Designing a minibinder against a coral RIPK1-like protein

A surface made largely of loops poses an awkward chemical problem. Exposed nonpolar side chains lie among lysines and open backbone groups, so a binder has to cover the greasy parts without leaving the polar ones unpaired. The target here, receptor-interacting serine/threonine-protein kinase 1-like isoform X1 from Pocillopora verrucosa, presented such a surface to a 90-residue minibinder. All structures were computer models, and all binding outcomes were predictions drawn from them.

Target sequence, possibly one domain of the protein: MNYSFKDNSDTADDSPRKRRRSSSPSSSDPERNRSTAAPVKAGVPSNDELEDLSLELGGKWEELGGRLGFNQAAITCFDQDYRGLKKKAFKMLMAWKQREGFKATYKVLCDALCDKKVQCALLAEQFCCE

Starting binder: QKKKKVKDLSEEDKKNIYEKAKKAMKKEAEKIPPGFTEEERDQLNEAMLELIKEMFKRFNIEFEQENYEEMADIFSELWEEVIKEILERQ

In the starting model, the binder's M48 and I52 in helix 2 and F75 and W79 in helix 3 surrounded the target's F102. Binder Y68 lay against target G43 and T105 and hydrogen-bonded to the F102 backbone. Also on helix 3, E69 hydrogen-bonded to target T105 and D73 formed a salt bridge with target K103. Every substitution below was made in the binder, on the best design so far, called the reference.

In trial 1, E46K, M48R, E64Q and Y68F were predicted to make the design bind far worse. The variant could not be placed reliably on the target. Y68F removed the hydroxyl that reached the target's F102 backbone, M48R put a charge beside that residue's ring, and E46K replaced a side chain bonded to the target's N47 backbone. Any of these could have contributed. The starting design remained the reference.

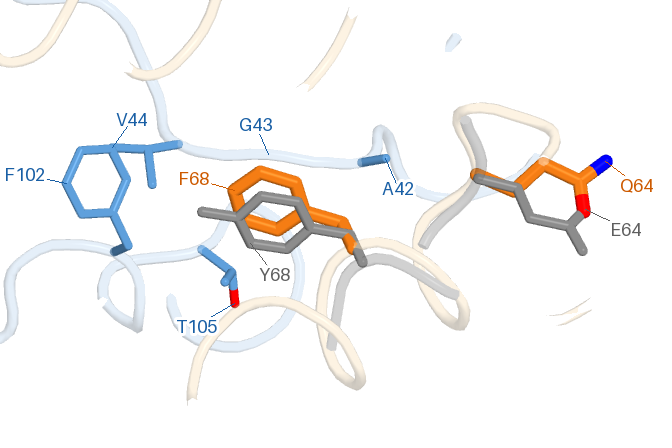
Y68F and E64Q laid onto the earlier pose near target A42, G43, F102 and T105, with old side chains gray, new ones orange and target residues blue. In every panel, a dashed line is a polar contact in that particular model; only those that persist from model to model count as bonds in the text.

Under trial 2's K14R, F63Y, Q65A and S76A, the predicted interaction was favoured, and the variant became the reference. Y63, in the loop before helix 3, still rested on target A42. Shortening residue 65 gave up its contact with target K107 and left it grazing V40 to A42, while R14 stayed clear of the interface. Binder L49 and A72 now met target F102, although I52 let go, and Y68 extended onto target A42. The smaller side chains may have let helix 3 settle closer, but no substitution was tested alone.

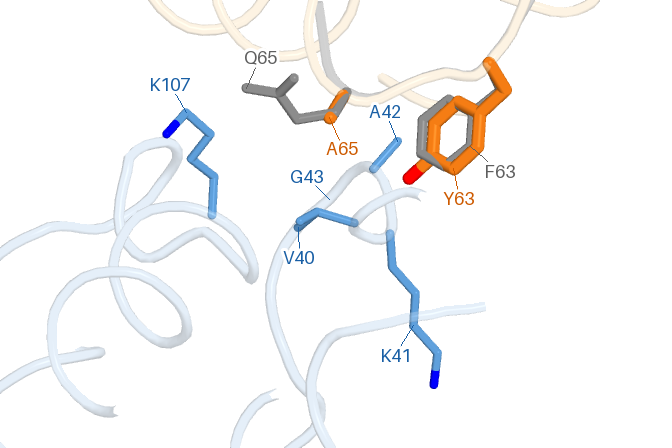
Q65A and F63Y near target V40, K41, A42, G43 and K107.

Trial 3 compared E46L, L49H, A65P and A76G with the reference, and the computed outcome was strongly negative. No dependable complex emerged. Histidine was a polar replacement for a leucine that had covered target V44 and F102, and E46L removed a salt bridge with target K97. Proline and glycine may also have loosened helix 3.

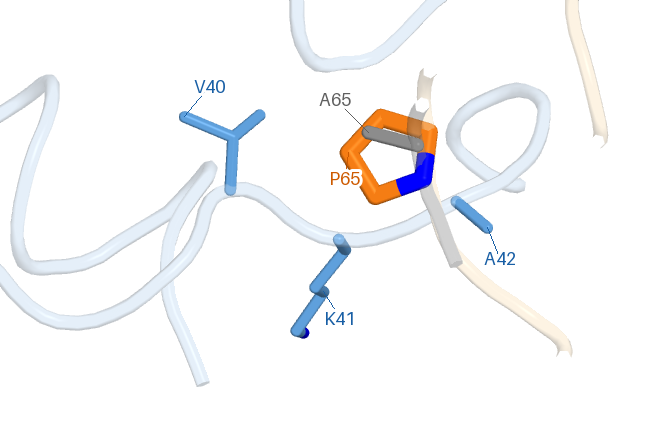
A65P laid onto the earlier pose beside target V40, K41 and A42.

For trial 4, D42H and E46M, the predicted consequence for complex formation was no real difference, and the reference was kept. Neither new helix 2 side chain held a steady contact, so the salt bridge to target K97 disappeared. The binder shifted, bringing its N45, I52 and A65 onto target G101, F102 and V40 respectively, while its W79 left F102. The salt bridge therefore seemed replaceable.

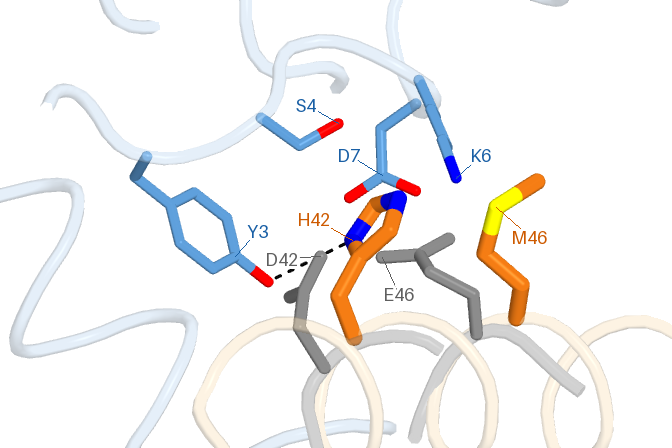
D42H and E46M near target Y3, S4, K6 and D7, with the old binder laid onto the new pose.

In trial 5, E64S and F75R made modelled binding far worse. The models settled on no convincing arrangement. E64 had only brushed target A42, whereas F75 had pressed against target F102. Trading that aromatic ring for a charged group, which is costly to bury, was the likelier cause.

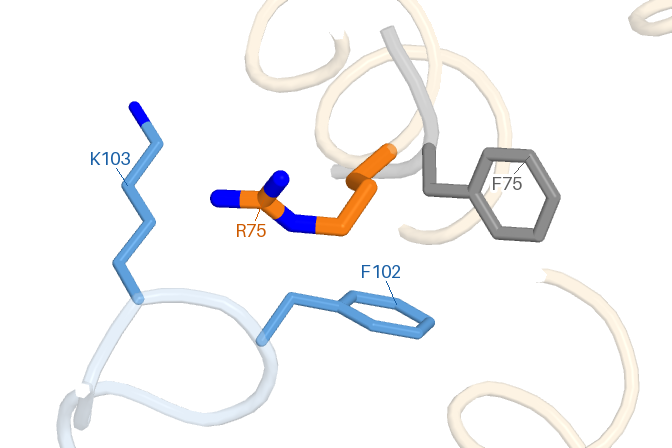
F75R laid onto the earlier pose beside target F102 and K103.

With E46Q, Y63R, A65D and Y68H in trial 6, the computed interaction was strongly disfavoured. The binder's position became uncertain. Charges had been introduced facing the target's mostly nonpolar V40 to V44 loop, and histidine was probably too short to reproduce both Y68's contact with that loop and its hydrogen bond. E46Q also neutralised the partner of target K97.

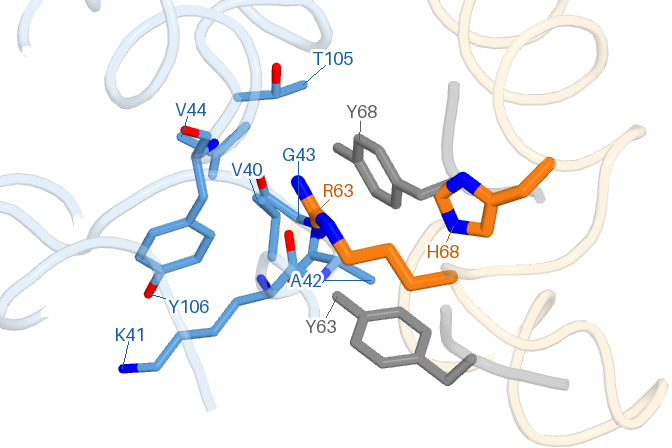
Y68H and Y63R laid onto the earlier pose near target V40 to V44, T105 and Y106.

Trial 7 set E64Q and L87E against the reference, with a positive predicted outcome, and both were carried forward. Q64 skimmed target A42 just as the glutamate had, and residue 87, near the end of helix 3, had no lasting contact in either form. The contacts did not explain the gain.

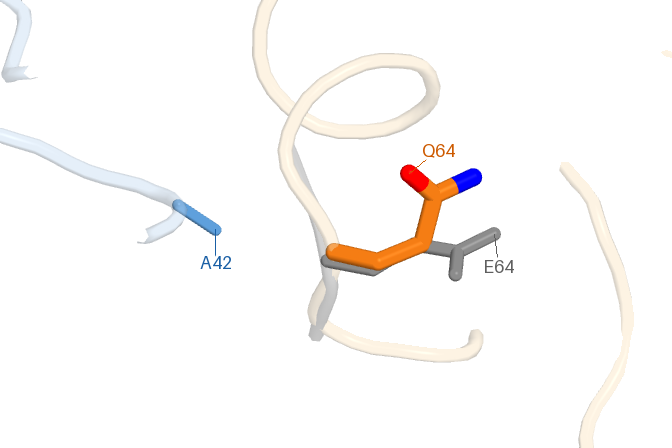
E64Q beside target A42, with the old binder laid onto the new pose.

The modelled consequence of F36L and A76E in trial 8 was essentially none, and neither was kept. Loop residue L36 picked up target Y3, and E76 lay along target K103 without forming a salt bridge. Position 76 apparently had room for a longer, charged side chain, but the added contacts brought no net benefit.

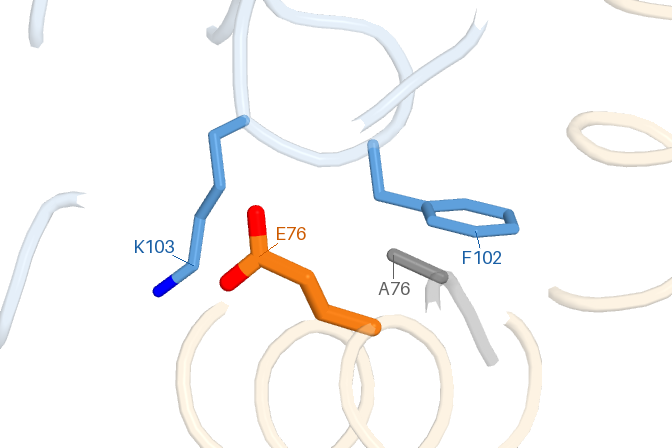
A76E beside target F102 and K103.

In trial 9, E69V and E87R were predicted to weaken binding. V69 leaned on target K107 but could not make the glutamate's hydrogen bond to T105, a plausible source of the loss, while residue 87 stayed off the target. The binder also moved, losing the salt bridge from its E46. Its D42 bonded to target Q98, N45 met G101 and A76 met F102.

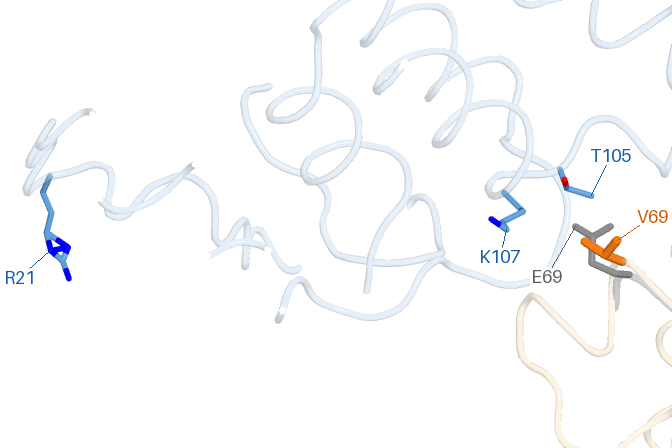
E69V near target R21, T105 and K107.

Under trial 10's Y63V and I83V, the predicted interaction was largely unaffected, and the reference stood. V63 only just reached target A42, and V83 lost the isoleucine's contact with target M1. Binder D42 and N45 again engaged target Q98 and G101 as the K97 salt bridge broke. A ring at position 63 did not appear essential.

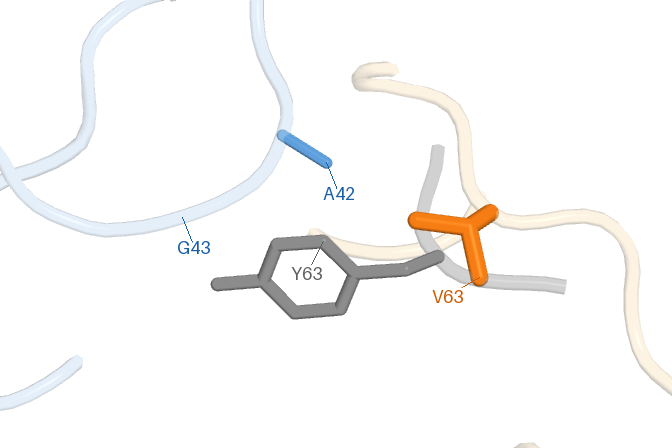
Y63V beside target A42 and G43.

Trial 11 measured up F36P and Q43K against the reference in the models, and the outcome was positive, making this the new reference. Neither position held a steady target contact before or after. The binder shifted so that its D42 bonded to target Q98, N45 met G101 and A76 met F102, at the expense of the K97 salt bridge. Proline may have stiffened the loop leading into helix 2. Similar shifts had brought no gain in trials 9 and 10, however, so the new contacts were at most a partial explanation.

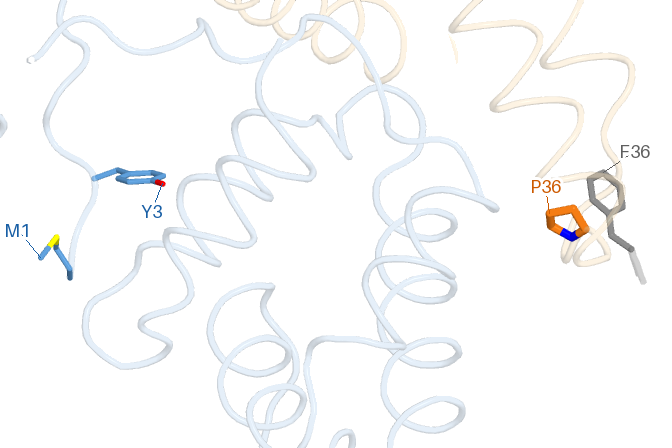
F36P near target M1 and Y3.

For D42Q, I52V, A72G and F75A in trial 12, the predicted consequence was a large loss. No trustworthy binding mode was found. Binder residues 52, 72 and 75 had all touched target F102, and shrinking them together probably hollowed out its pocket. D42Q also altered a hydrogen-bond partner of target Q98.

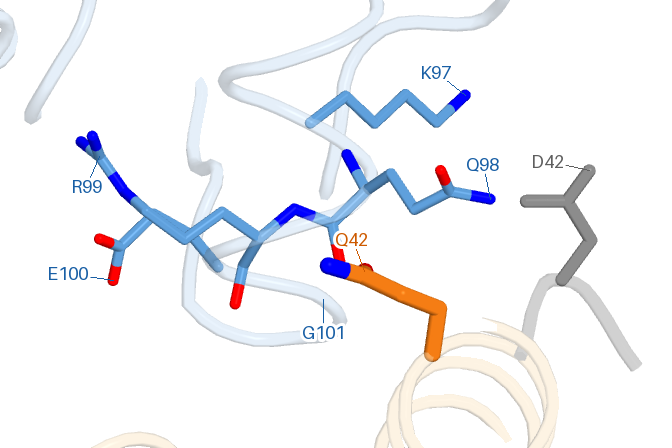
D42Q laid onto the earlier pose beside target K97 to G101.

In trial 13, E38P, A65Q, F75N and A76L made computed binding worse. P38, lacking a backbone NH, lost the hydrogen bond to target Q98. Q65 reached target K107 as well as V40, while binder E69 no longer rested against T105 and K107. N75 and L76 both touched target F102, but a small amide was probably a poor replacement for an aromatic neighbour.

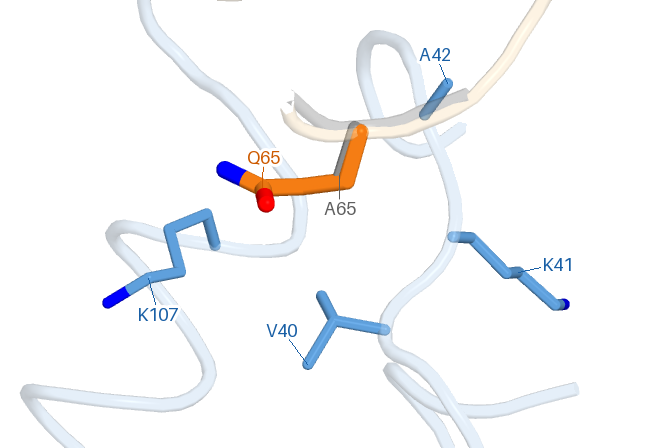
A65Q near target V40, K41, A42 and K107, with the old binder laid onto the new pose.

With Q64I and E66L in trial 14, the modelled interaction was heavily disfavoured. The complex had no well-defined geometry, although Q64 had scarcely met target A42 and E66 had made no regular contact. Nonpolar residues may have disturbed the exposed turn into helix 3, but the contacts offered no explanation.

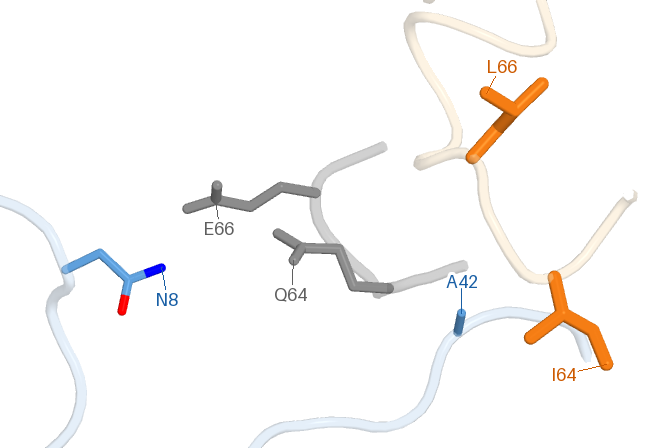
Q64I and E66L laid onto the earlier pose near target N8 and A42.

Trial 15 compared A65P and Y68L with the reference, and the predicted outcome was strongly negative. L68 still touched target G43 and T105 but lost A42 and the hydrogen bond to the F102 backbone. P65 spread across target V40, A42 and K107. As the binder shifted, its E69 traded target T105 for a salt bridge with K107, and its D42 released Q98. The new contacts seemingly could not make up for the lost hydrogen bonds.

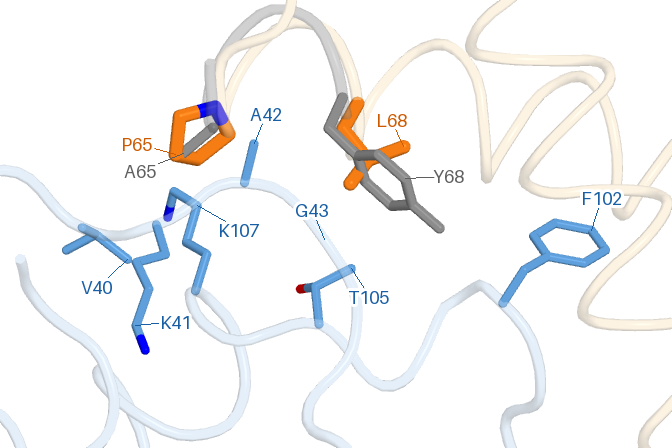
Y68L and A65P near target V40 to G43, F102, T105 and K107.

The computed consequence of R41Y, N45D, A72L and A76M in trial 16 was a large loss. Y41 left target Q98, and D45, with no side-chain hydrogen to donate, lost the bond to the Q98 backbone. L72 and M76 reached target F102, but the binder moved. Its W79 gained that ring, F75 lost it, E38 slipped off Q98 and D73 parted from K103. The added bulk may have wedged helix 3 away.

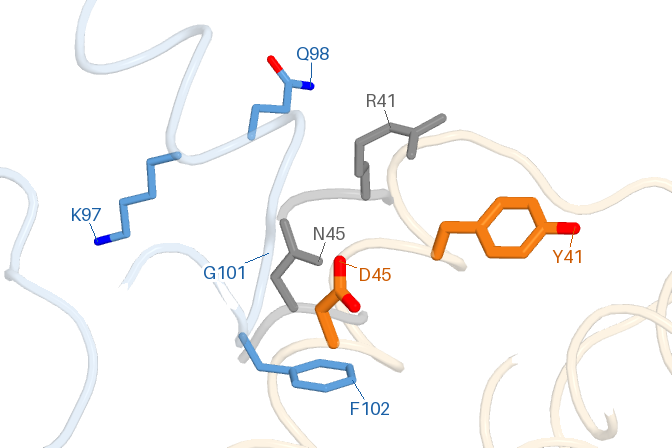
N45D and R41Y near target K97, Q98, G101 and F102.

In trial 17, L49F, E66R, Y68L and A72I were predicted to make binding much weaker. F49 added target G43, I72 added K103, and R66 stayed out of contact. L68, however, retained only target A42 and made no hydrogen bond. In the shifted complex, binder D73 lost its salt bridge, A76 left target F102 and E38 no longer lay against Q98. Losing the tyrosine and crowding position 72 were both plausible causes.

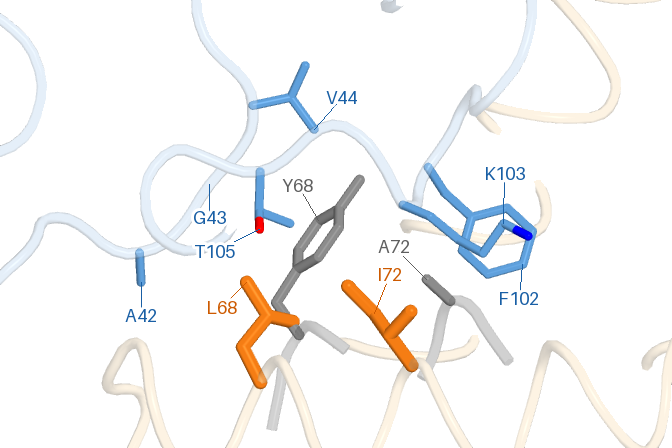
Y68L and A72I near target A42 to V44, F102, K103 and T105.

Under trial 18's E38K, Y63H, E69D and F75Y, the predicted interaction was strongly disfavoured. K38 still touched target Q98 but lost the backbone hydrogen bond, and a shift took binder I52 off target F102. H63, D69 and Y75 kept their predecessors' contacts. These modest differences did not readily account for so large a drop.

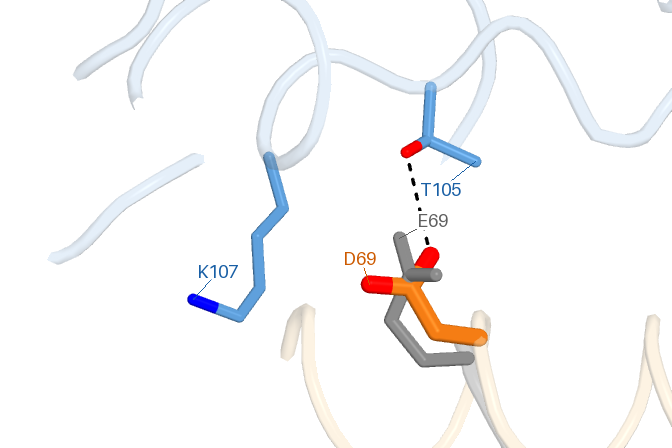
E69D beside target T105 and K107.

Trial 19 set R41Y and E69R against the reference, and the computed outcome was very negative. Y41 only grazed target F5 and Q98, where the arginine had sat firmly on Q98. R69 lost the hydrogen bond to target T105 and the contact with K107, possibly because that lysine repelled it.

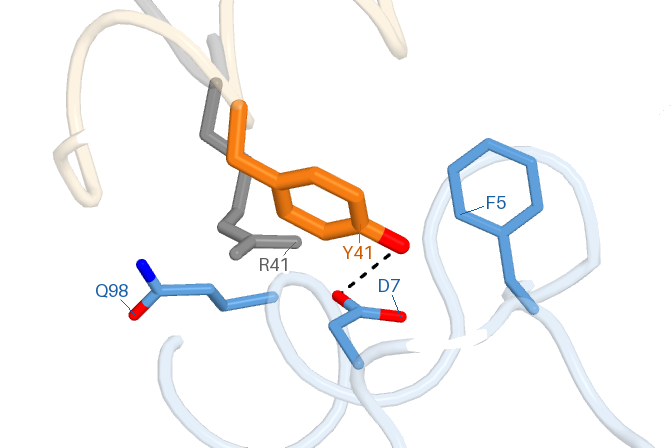
R41Y near target F5, D7 and Q98, with the old binder laid onto the new pose.

The best design overall came from trial 11 and carried K14R, F36P, Q43K, F63Y, E64Q, Q65A, S76A and L87E. It was predicted to bind far better than the start, with a confidently modelled interface.

Final binder: QKKKKVKDLSEEDRKNIYEKAKKAMKKEAEKIPPGPTEEERDKLNEAMLELIKEMFKRFNIEYQAENYEEMADIFAELWEEVIKEIEERQ

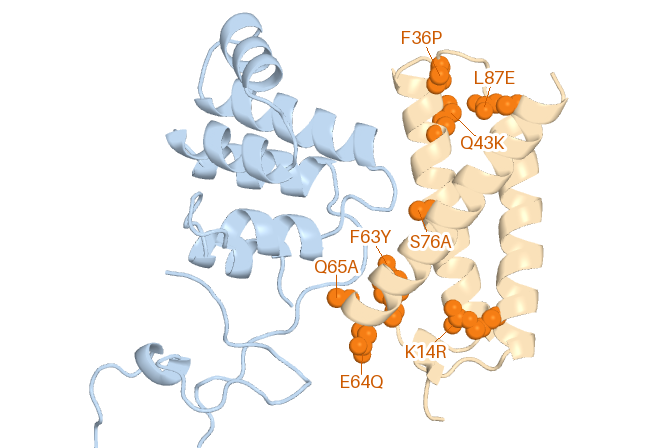
The final complex, with the target pale blue, the binder pale orange and the side chains that differ from the start as orange spheres.

Because substitutions came in groups, the preferences at individual positions remained inferences. The predictions favoured a nonpolar pocket for target F102, built from binder M48, L49, I52 and F75, with alanines at 72 and 76, though 76 also tolerated glutamate. They favoured tyrosine at binder position 68, able both to cover the target's A42 and G43 and to bond to its F102 backbone. Around this core they favoured binder E69 for target T105 and K107, D73 for K103, and the polar E38, R41, D42 and N45 for Q98. Alanine at 65 suited the target's V40, while position 63 accepted tyrosine or valine.

The models argued against replacing binder Y68, E69 or F75, charging or hollowing the pocket, resizing residue 72, putting proline at 65, or making 64 and 66 nonpolar together. Every variant with such a change was predicted to bind worse, even when it gained contacts elsewhere.